Q: What is the target?

A: It is a DUF5666 domain-containing protein from Luteitalea, or possibly one domain of it. The site spans helices, strands and loops, including the chain's C-terminal end.

Q: The binder is an antibody Fv, and these are the sequences.

Target: MRKFMLGVAAATLAFGTGLSAETKTVSGVLVDVTCNTKQGTEKATSEGHADCAASCAKKGSPLAVANDKGIYEVTGAWTENKNAKLIEFAGHKVEATGDVTEKDGKMIIAVSSIKMAH

Starting binder: VH: QVQLQQPGAELVKPGASVKLSCKASGYTFSKSIIHWVKQRPGRGLEWIGRIRVSVDYTKYNEKFKSKATLTVDKPSSTAYMQLSSLTSEDSAVYYCARMTIKSYGYPPYWGQGTTLTVSS VL: QAVVTQESALTTSPGETVTLTCRSSTGAVTDDHFANWVQEKPDHLFTGLIGGTSNRFPGVPARFSGSLIGDKAALTITGAQTEDEAIYFCALFHDTLWVFGGGTKLTVL

Here is the predicted structure of the unmutated complex.
């Protein structure tokens, strides 16, 4: 894997520089990013906020899988059409599988599959 | 007390449609998920689908996607299931219920069911 | 579509322990199937007992317990009572969809 190591910060290298991506399964509650940021993960993942998460999802707000390690903002095809496929998962514990990237201290998951989890 | 109130019986002709009601009381309807279940004698229970009231989000059993349509009326705290193109296979008792992937909070309540008879 | 299978009938006696099972055609039942158990008594009286495999709903007597046994969900009644004579349905959650079993008629003699 990477390495790189070279070179010039803004330069595009023939070797390629880029974010490290790794396919992972991330477990947590599917939350609205704004609510998690303002209220904290403990409150945003509570059952009392599940309908808020669903309403925000329906409006197209950014969603994340939130757990004790932080939040993993959901990207990719599953966010299309104002999160249409994600609404049913909002406010529930899920297992999301996809390519995880860290950028500027933020975790991002490009979800390929998601399910309800215990 | 939480209750889900359903009419006791409906009699309809083949080929018609019917709209079955489920009136909720005793809790916040806008935060509920209402499930619909079919029971025929000797055939157990079949899950038809659910509606999440807060966002009007529906999910259906594939078997019932062309048969059932779930809606809600928030002002009257009433959930509805419309059944279309009725045949004798639709004669059954239909329940509205709360089901959950979690066990905490209120118990999942069931309505007493509506007996639908489809007859010439 | 998944098929959920239960014993069609079981007989027990007051004070005995009886276990009802719930099997899925798709494989082993896990906590991610969120097994629910519902009791039906005469005149279509349905009462939720257990959700999420093992969690008793408020007000459900402690003699009812839910678990996973082998590849199945199970409802155990420890010290059965005559009023436990009923039909018991399980429901399993398969990727956002619920599937009911055929129900077990429990007779308490």
């Amino acid at each position: 894997m990477r390495k790189f190591m070279l070179g010039v910060a803004a330069a595009t290298l023939a070797f390629g520089t880029g974010l490290s991506a790794e396919t992972k399964t991330v477990s947590g509650v599917l939350v609205d990013v704004t609510c998690n940021t303002k209220q904290g993960t403990e409150k945003a993942t509570s059952e009392g906020h599940a309908d808020c998460a669903a309403s925000c999802a329906k409006k197209g707000s950014p969603l994340a899988v939130a757990n004790d390690k932080g939040i993993y903002e959901v990207t990719g095809a599953w966010t299309e059409n104002k999160n249409a496929k994600l609404i049913e998962f909002a406010g529930h514990k899920v297992e999301a599988t996809g390519d995880v990237t860290e950028k500027d201290g933020k975790m991002i998951i490009a979800v390929s599959s998601i399910k309800m989890a215990h | 007390q939480v209750q889900l109130q359903q009419p006791g019986a409906e009699l309809v002709k083949p080929g018609a449609s019917v709209k079955l009601s489920c009136k909720a009381s005793g809790y916040t309807f806008s935060k509920s998920i209402i499930h619909w279940v079919k029971q025929r004698p000797g055939r157990g229970l079949e899950w038809i689908g659910r509606i999440r009231v807060s966002v009007d989000y529906t999910k259906y059993n594939e078997k019932f996607k062309s048969k059932a349509t779930l809606t809600v009326d928030k002002p009257s705290s009433t959930a509805y299931m419309q059944l279309s193109s009725l045949t004798s296979e639709d004669s059954a008792v239909y329940y509205c219920a709360r089901m959950t992937i979690k066990s905490y909070g209120y118990p999942p309540y069931w309505g007493q069911g509506t007996t639908l008879t489809v007859s010439s | 579509q998944a098929v959920v299978t239960q014993e069609s009938a079981l007989t027990t006696s007051p004070g005995e322990t009886v276990t009802l099972t719930c099997r899925s055609s798709t494989g082993a039942v896990t906590d991610d199937h969120f097994a629910n158990w519902v009791q039906e008594k005469p005149d279509h009286l349905f009462t939720g007992l257990i959700g999420g495999t093992s969690n008793r709903f408020p007000g459900v007597p402690a003699r009812f317990s839910g678990s996973l046994i082998g590849d199945k969900a199970a409802l155990t009644i420890t010290g059965a009572q005559t009023e436990d004579e009923a039909i018991y349905f399980c429901a399993l959650f398969h990727d956002t969809l619920w599937v009911f079993g055929g129900g077990t008629k429990l007779t308490v003699l």

How should I read your answers?

A: Every structure and binding outcome here is a computed prediction, not a measurement. H: and L: mark the binder's heavy and light chains, each numbered sequentially; unprefixed residues are the target's. Each design is compared with the incumbent, the best so far.

Q: Would you expect H:Val55 to Gly with H:Tyr57 to Leu to help engagement?

A: No, it should hinder engagement greatly. In CDR-H2, H:Val55 rests against Ala54, Ser55 and Lys58, while H:Tyr57 lies on Ile87 and Glu88 and hydrogen-bonds to the latter. The variant has no reliable pose. Both edits shrink the contact surface, so either could be responsible.

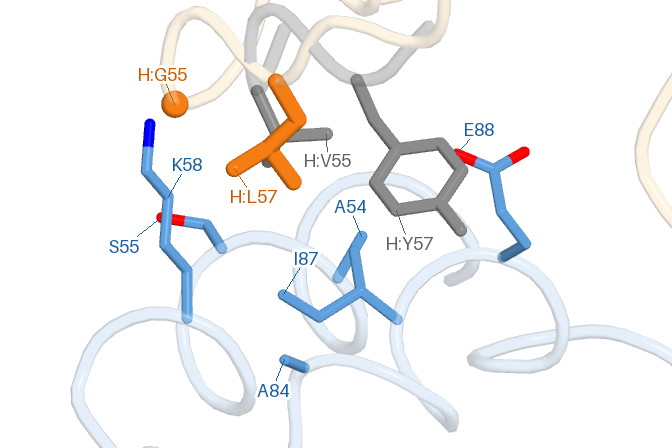
H:Val55 to Gly and H:Tyr57 to Leu are shown with Ala54, Lys58, Ile87 and Glu88, with old side chains gray, new ones orange and target residues blue. In every panel, a dashed line is a polar contact in that particular model; the text follows the consensus of the predictions, so the two can differ.

Q: Is H:Lys102 to Asn a neutral change?

A: No, it is predicted to be highly detrimental. This CDR-H3 lysine forms a salt bridge with Glu47, and the variant cannot be placed confidently. Asparagine probably lacks the reach, the charge or both.

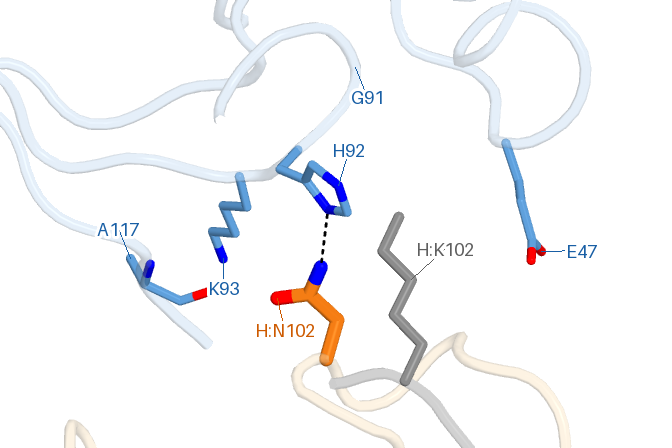
H:Lys102 to Asn is shown with Glu47, His92 and Lys93.

Q: Does H:Val53 to Ala with H:Lys102 to Ser improve binding?

A: No, the prediction is a large regression, with no dependable pose. H:Val53, in CDR-H2, has no lasting target contact, so suspicion falls on replacing the lysine that reaches Glu47, though neither edit is isolated.

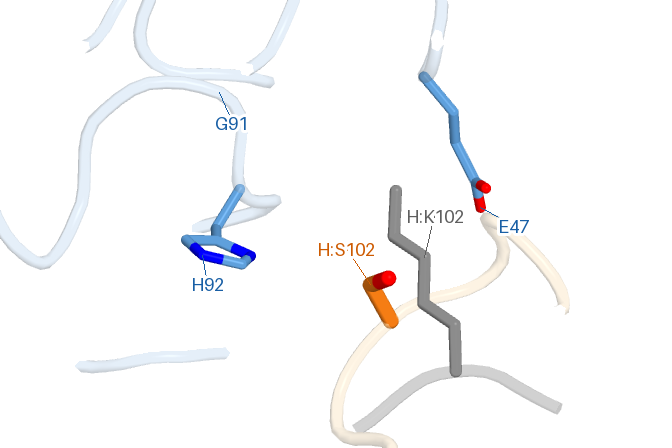
H:Lys102 to Ser, overlaid on the earlier pose, is shown with Glu47, Gly91 and His92.

Q: Would you expect H:Lys102 to Ser with H:Pro107 to Asp to help?

A: No, it should badly hinder engagement, and the pose is again uncertain. H:Pro107, in CDR-H3, makes no consistent target contact. Losing the lysine is the likelier cause, since the preceding designs share that loss.

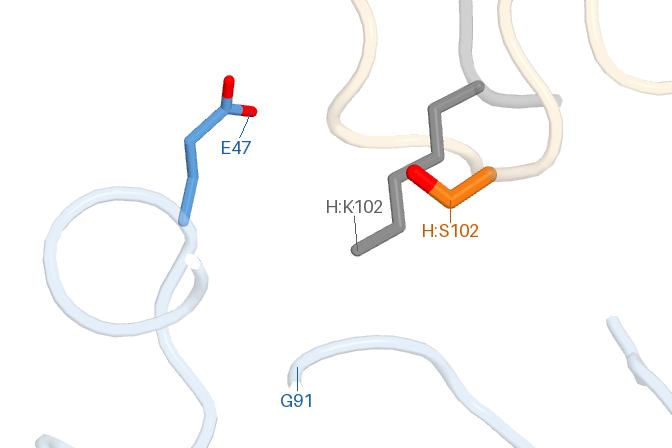
H:Lys102 to Ser is shown with Glu47 and Gly91.

Q: Is H:Ser103 to Leu neutral for binding?

A: No, it is predicted to be beneficial, and this design becomes the incumbent. The contacts do not explain why: neither side chain at this CDR-H3 position touches the target steadily, and H:Ile101 loses its packing against His92.

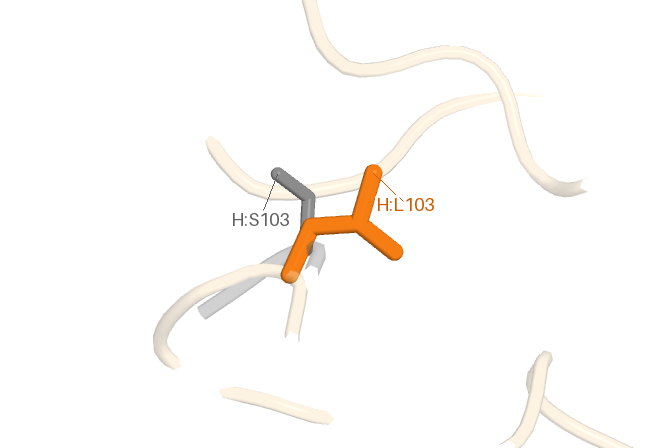
H:Ser103 to Leu is shown, with no target residue near enough to draw.

Q: Does H:Arg52 to Ile with H:Ser54 to Arg represent an improvement?

A: No, a severe regression is predicted. In CDR-H2, H:Arg52 forms a salt bridge with Asp51 and hydrogen-bonds to the backbone of Ala50 and Ala90; H:Ser54 also hydrogen-bonds to Asp51. No convincing pose remains. Isoleucine's side chain cannot make those bonds, and the relocated arginine may be too bulky.

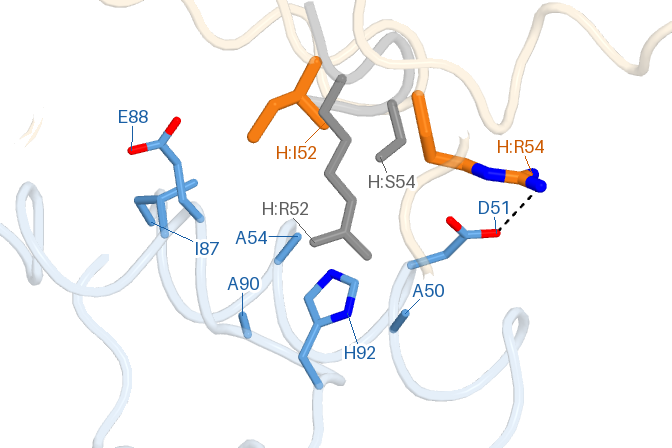
H:Arg52 to Ile and H:Ser54 to Arg are shown with Ala50, Asp51 and Ala90.

Q: Would you expect H:Ser30 to Thr with H:Ile33 to Tyr to help?

A: Yes, it should help, and both CDR-H1 edits carry forward. H:Thr30 only grazes Asp51, as the serine does. H:Ile33 has no stable contact, whereas H:Tyr33 packs against His92 and hydrogen-bonds to it. H:Ile101 also regains His92, and H:Arg52 meets Ala54. The tyrosine's ring and hydroxyl plausibly supply the gain, though it is not tested alone.

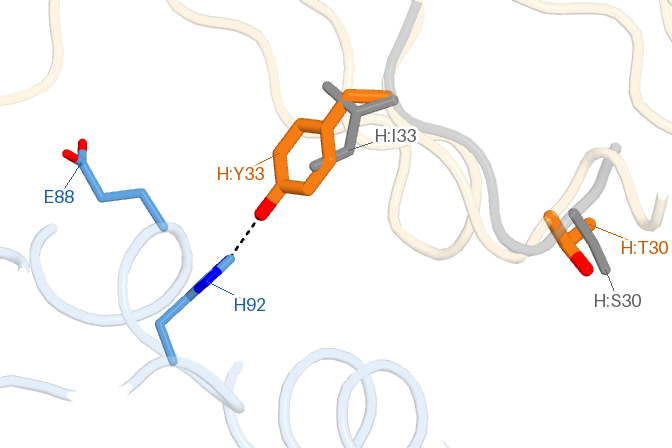
H:Ser30 to Thr and H:Ile33 to Tyr are shown with Glu88 and His92.

Q: Is H:Lys102 to Gly with L:Phe34 to Tyr neutral?

A: No, it is predicted to be very detrimental, leaving no reliable pose. L:Phe34, in CDR-L1, lies against Met116, Ala117 and His118, where an added hydroxyl might not fit. H:Lys102 now touches Glu47 without a salt bridge, so if its loss is responsible, that bridge is not its only role.

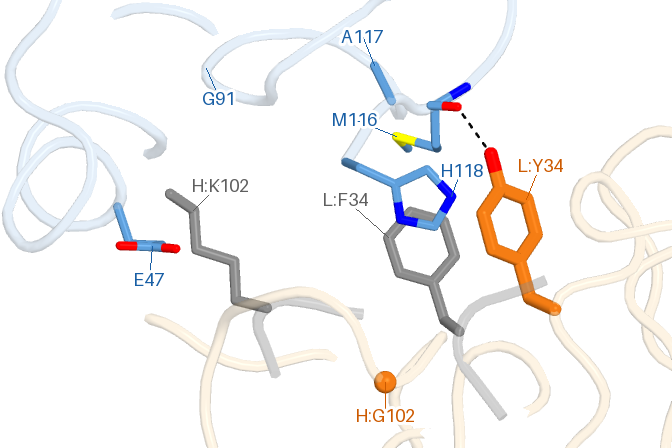
H:Lys102 to Gly and L:Phe34 to Tyr are shown with Glu47, Met116, Ala117 and His118.

Q: Does H:Pro107 to Asp with L:Phe57 to Ile improve binding?

A: Yes, an improvement is predicted, making this the incumbent. Neither H:107 nor L:57, in CDR-L2, holds a target contact before or after. Elsewhere, H:Arg52 leaves Ala54 and H:Lys102 approaches the like-charged Lys93, so contacts offer no explanation. The result does suggest that H:Asp107 is not what spoils its earlier pairing with H:Ser102.

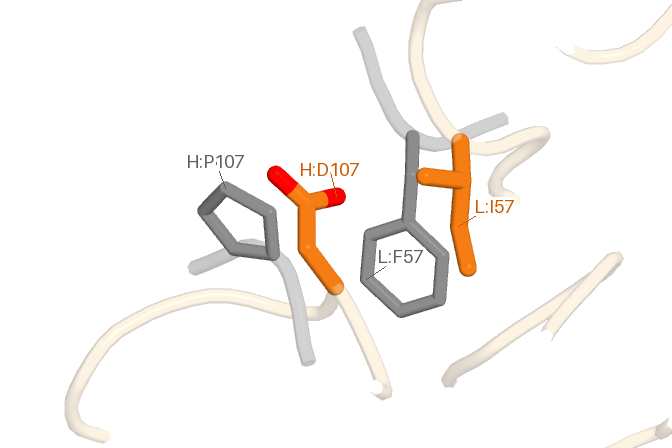
H:Pro107 to Asp and L:Phe57 to Ile are shown, with no target residue near enough to draw.

Q: Would you expect H:Ser54 to Ala with H:Tyr104 to Phe to help?

A: No, it should hinder engagement sharply. Each edit removes a hydroxyl and a hydrogen bond to Asp51. H:Ala54 still touches Asp51, but H:Phe104, in CDR-H3, merely brushes Glu47, losing the tyrosine's backbone hydrogen bond there. The salt bridge from H:Lys31 to Asp51 also disappears. That carboxylate appears to need polar partners, though the two edits cannot be separated.

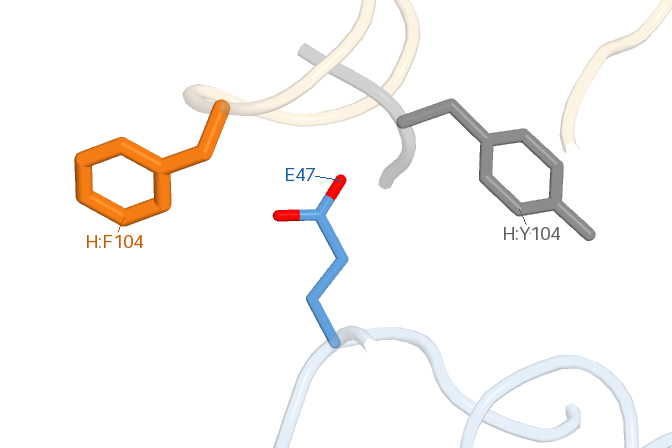
H:Tyr104 to Phe is shown with Glu47, with the old binder overlaid on the new pose.

Q: Is H:Tyr33 to Phe with H:Leu103 to Tyr neutral?

A: No, it is predicted to be strongly detrimental, with no trustworthy pose. Phenylalanine cannot keep H:Tyr33's hydrogen bond to His92. In the incumbent, H:Leu103 now nestles against Glu47, Ala50 and His92, where tyrosine may be too large. Either edit could account for the result.

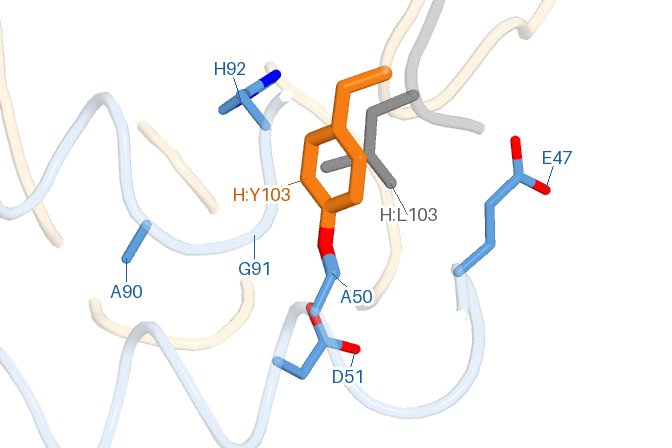
H:Leu103 to Tyr is shown with Glu47, Ala50, Asp51 and His92.

Q: Does H:Leu103 to Ser represent an improvement?

A: No, a regression is predicted. Serine gives up leucine's packing against Glu47, Ala50 and His92, and H:Lys31 loses its salt bridge to Asp51. New hydrogen bonds, from H:Arg52 to the Ile87 backbone and H:Tyr57 to Glu88, seemingly do not compensate. This single edit supports a medium-sized hydrophobic residue here.

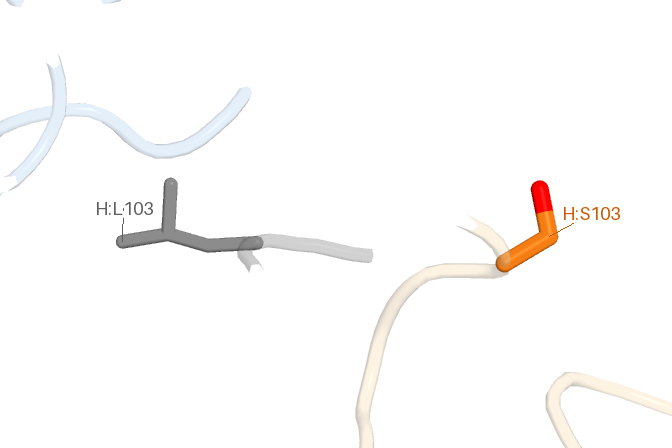
H:Leu103 to Ser is shown with the old binder overlaid on the new pose and no target residue near enough to draw.

Q: Would you expect H:Arg52 to Leu with H:Val55 to Gln to help?

A: No, it should greatly hinder engagement, and no clear pose emerges. Leucine cannot replace arginine's bonds to Asp51, Ala50 and Ala90, while glutamine puts a longer, polar group where valine meets Ala54 and Ser55. Both are plausible causes.

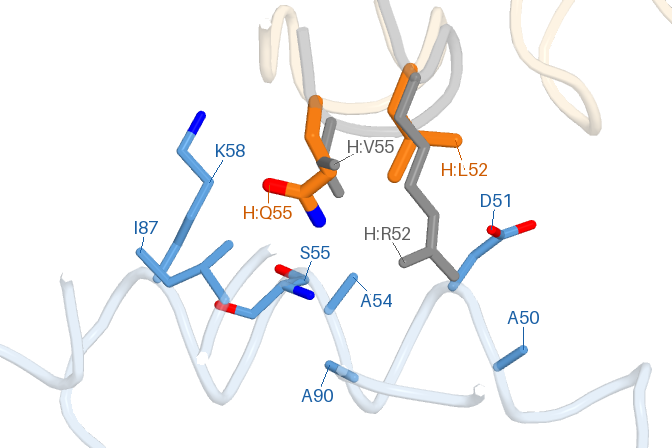
H:Arg52 to Leu and H:Val55 to Gln, overlaid on the earlier pose, are shown with Ala50, Asp51, Ala54, Ser55 and Ala90.

Q: Is H:Val55 to Tyr neutral?

A: No, it is predicted to be highly detrimental, and the pose becomes uncertain. Valine sits against Ala54 and Ser55, with its backbone hydrogen-bonded to Lys58. Taken with the glycine and glutamine variants, this suggests a snug spot suited to a compact hydrophobic side chain.

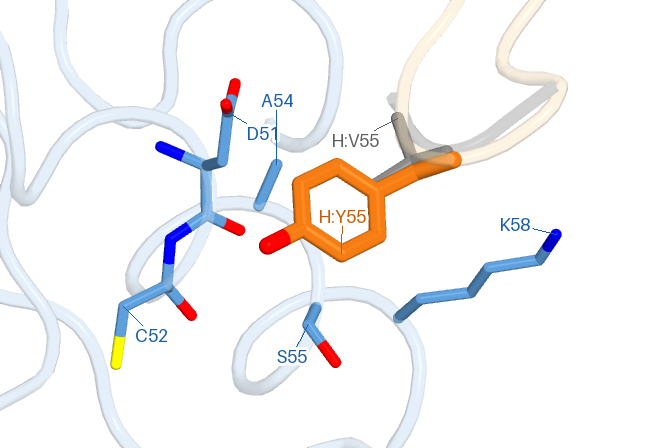
H:Val55 to Tyr is shown with Ala54, Ser55 and Lys58.

Q: Which design is best overall?

A: The one combining H:Ser30 to Thr, H:Ile33 to Tyr, H:Ser103 to Leu, H:Pro107 to Asp and L:Phe57 to Ile. It is predicted to bind far better than the start, with a confidently modelled interface.

Its sequence: VH: QVQLQQPGAELVKPGASVKLSCKASGYTFTKSYIHWVKQRPGRGLEWIGRIRVSVDYTKYNEKFKSKATLTVDKPSSTAYMQLSSLTSEDSAVYYCARMTIKLYGYDPYWGQGTTLTVSS VL: QAVVTQESALTTSPGETVTLTCRSSTGAVTDDHFANWVQEKPDHLFTGLIGGTSNRIPGVPARFSGSLIGDKAALTITGAQTEDEAIYFCALFHDTLWVFGGGTKLTVL

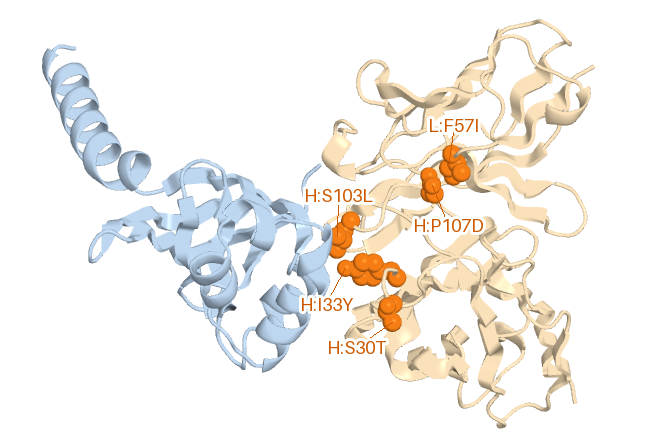
The final complex is shown with the target pale blue, the binder pale orange and the changed side chains as orange spheres.

Q: What does this target want from a binder?

A: The predictions favor positive charges and hydroxyls around Asp51, supplied by H:Lys31, H:Arg52, H:Ser54 and H:Tyr104. They favor H:Tyr33 and H:Leu103 against His92, compact H:Val55 against the neighboring helix, and lysine at H:102, although its final contacts do not explain why.

The modelled interface also sets H:Tyr57 on Ile87 and Glu88, H:Arg50 and H:Lys59 opposite Glu88's charge, and L:Asp32 opposite Lys115. Hydrophobic H:Ile101, L:Phe34 and L:Phe93 cover Met116. Most of these are not tested individually.

The predictions argue against shortening H:102, putting a bulky ring at H:55, replacing H:Leu103 with serine, or stripping Asp51 of its polar partners.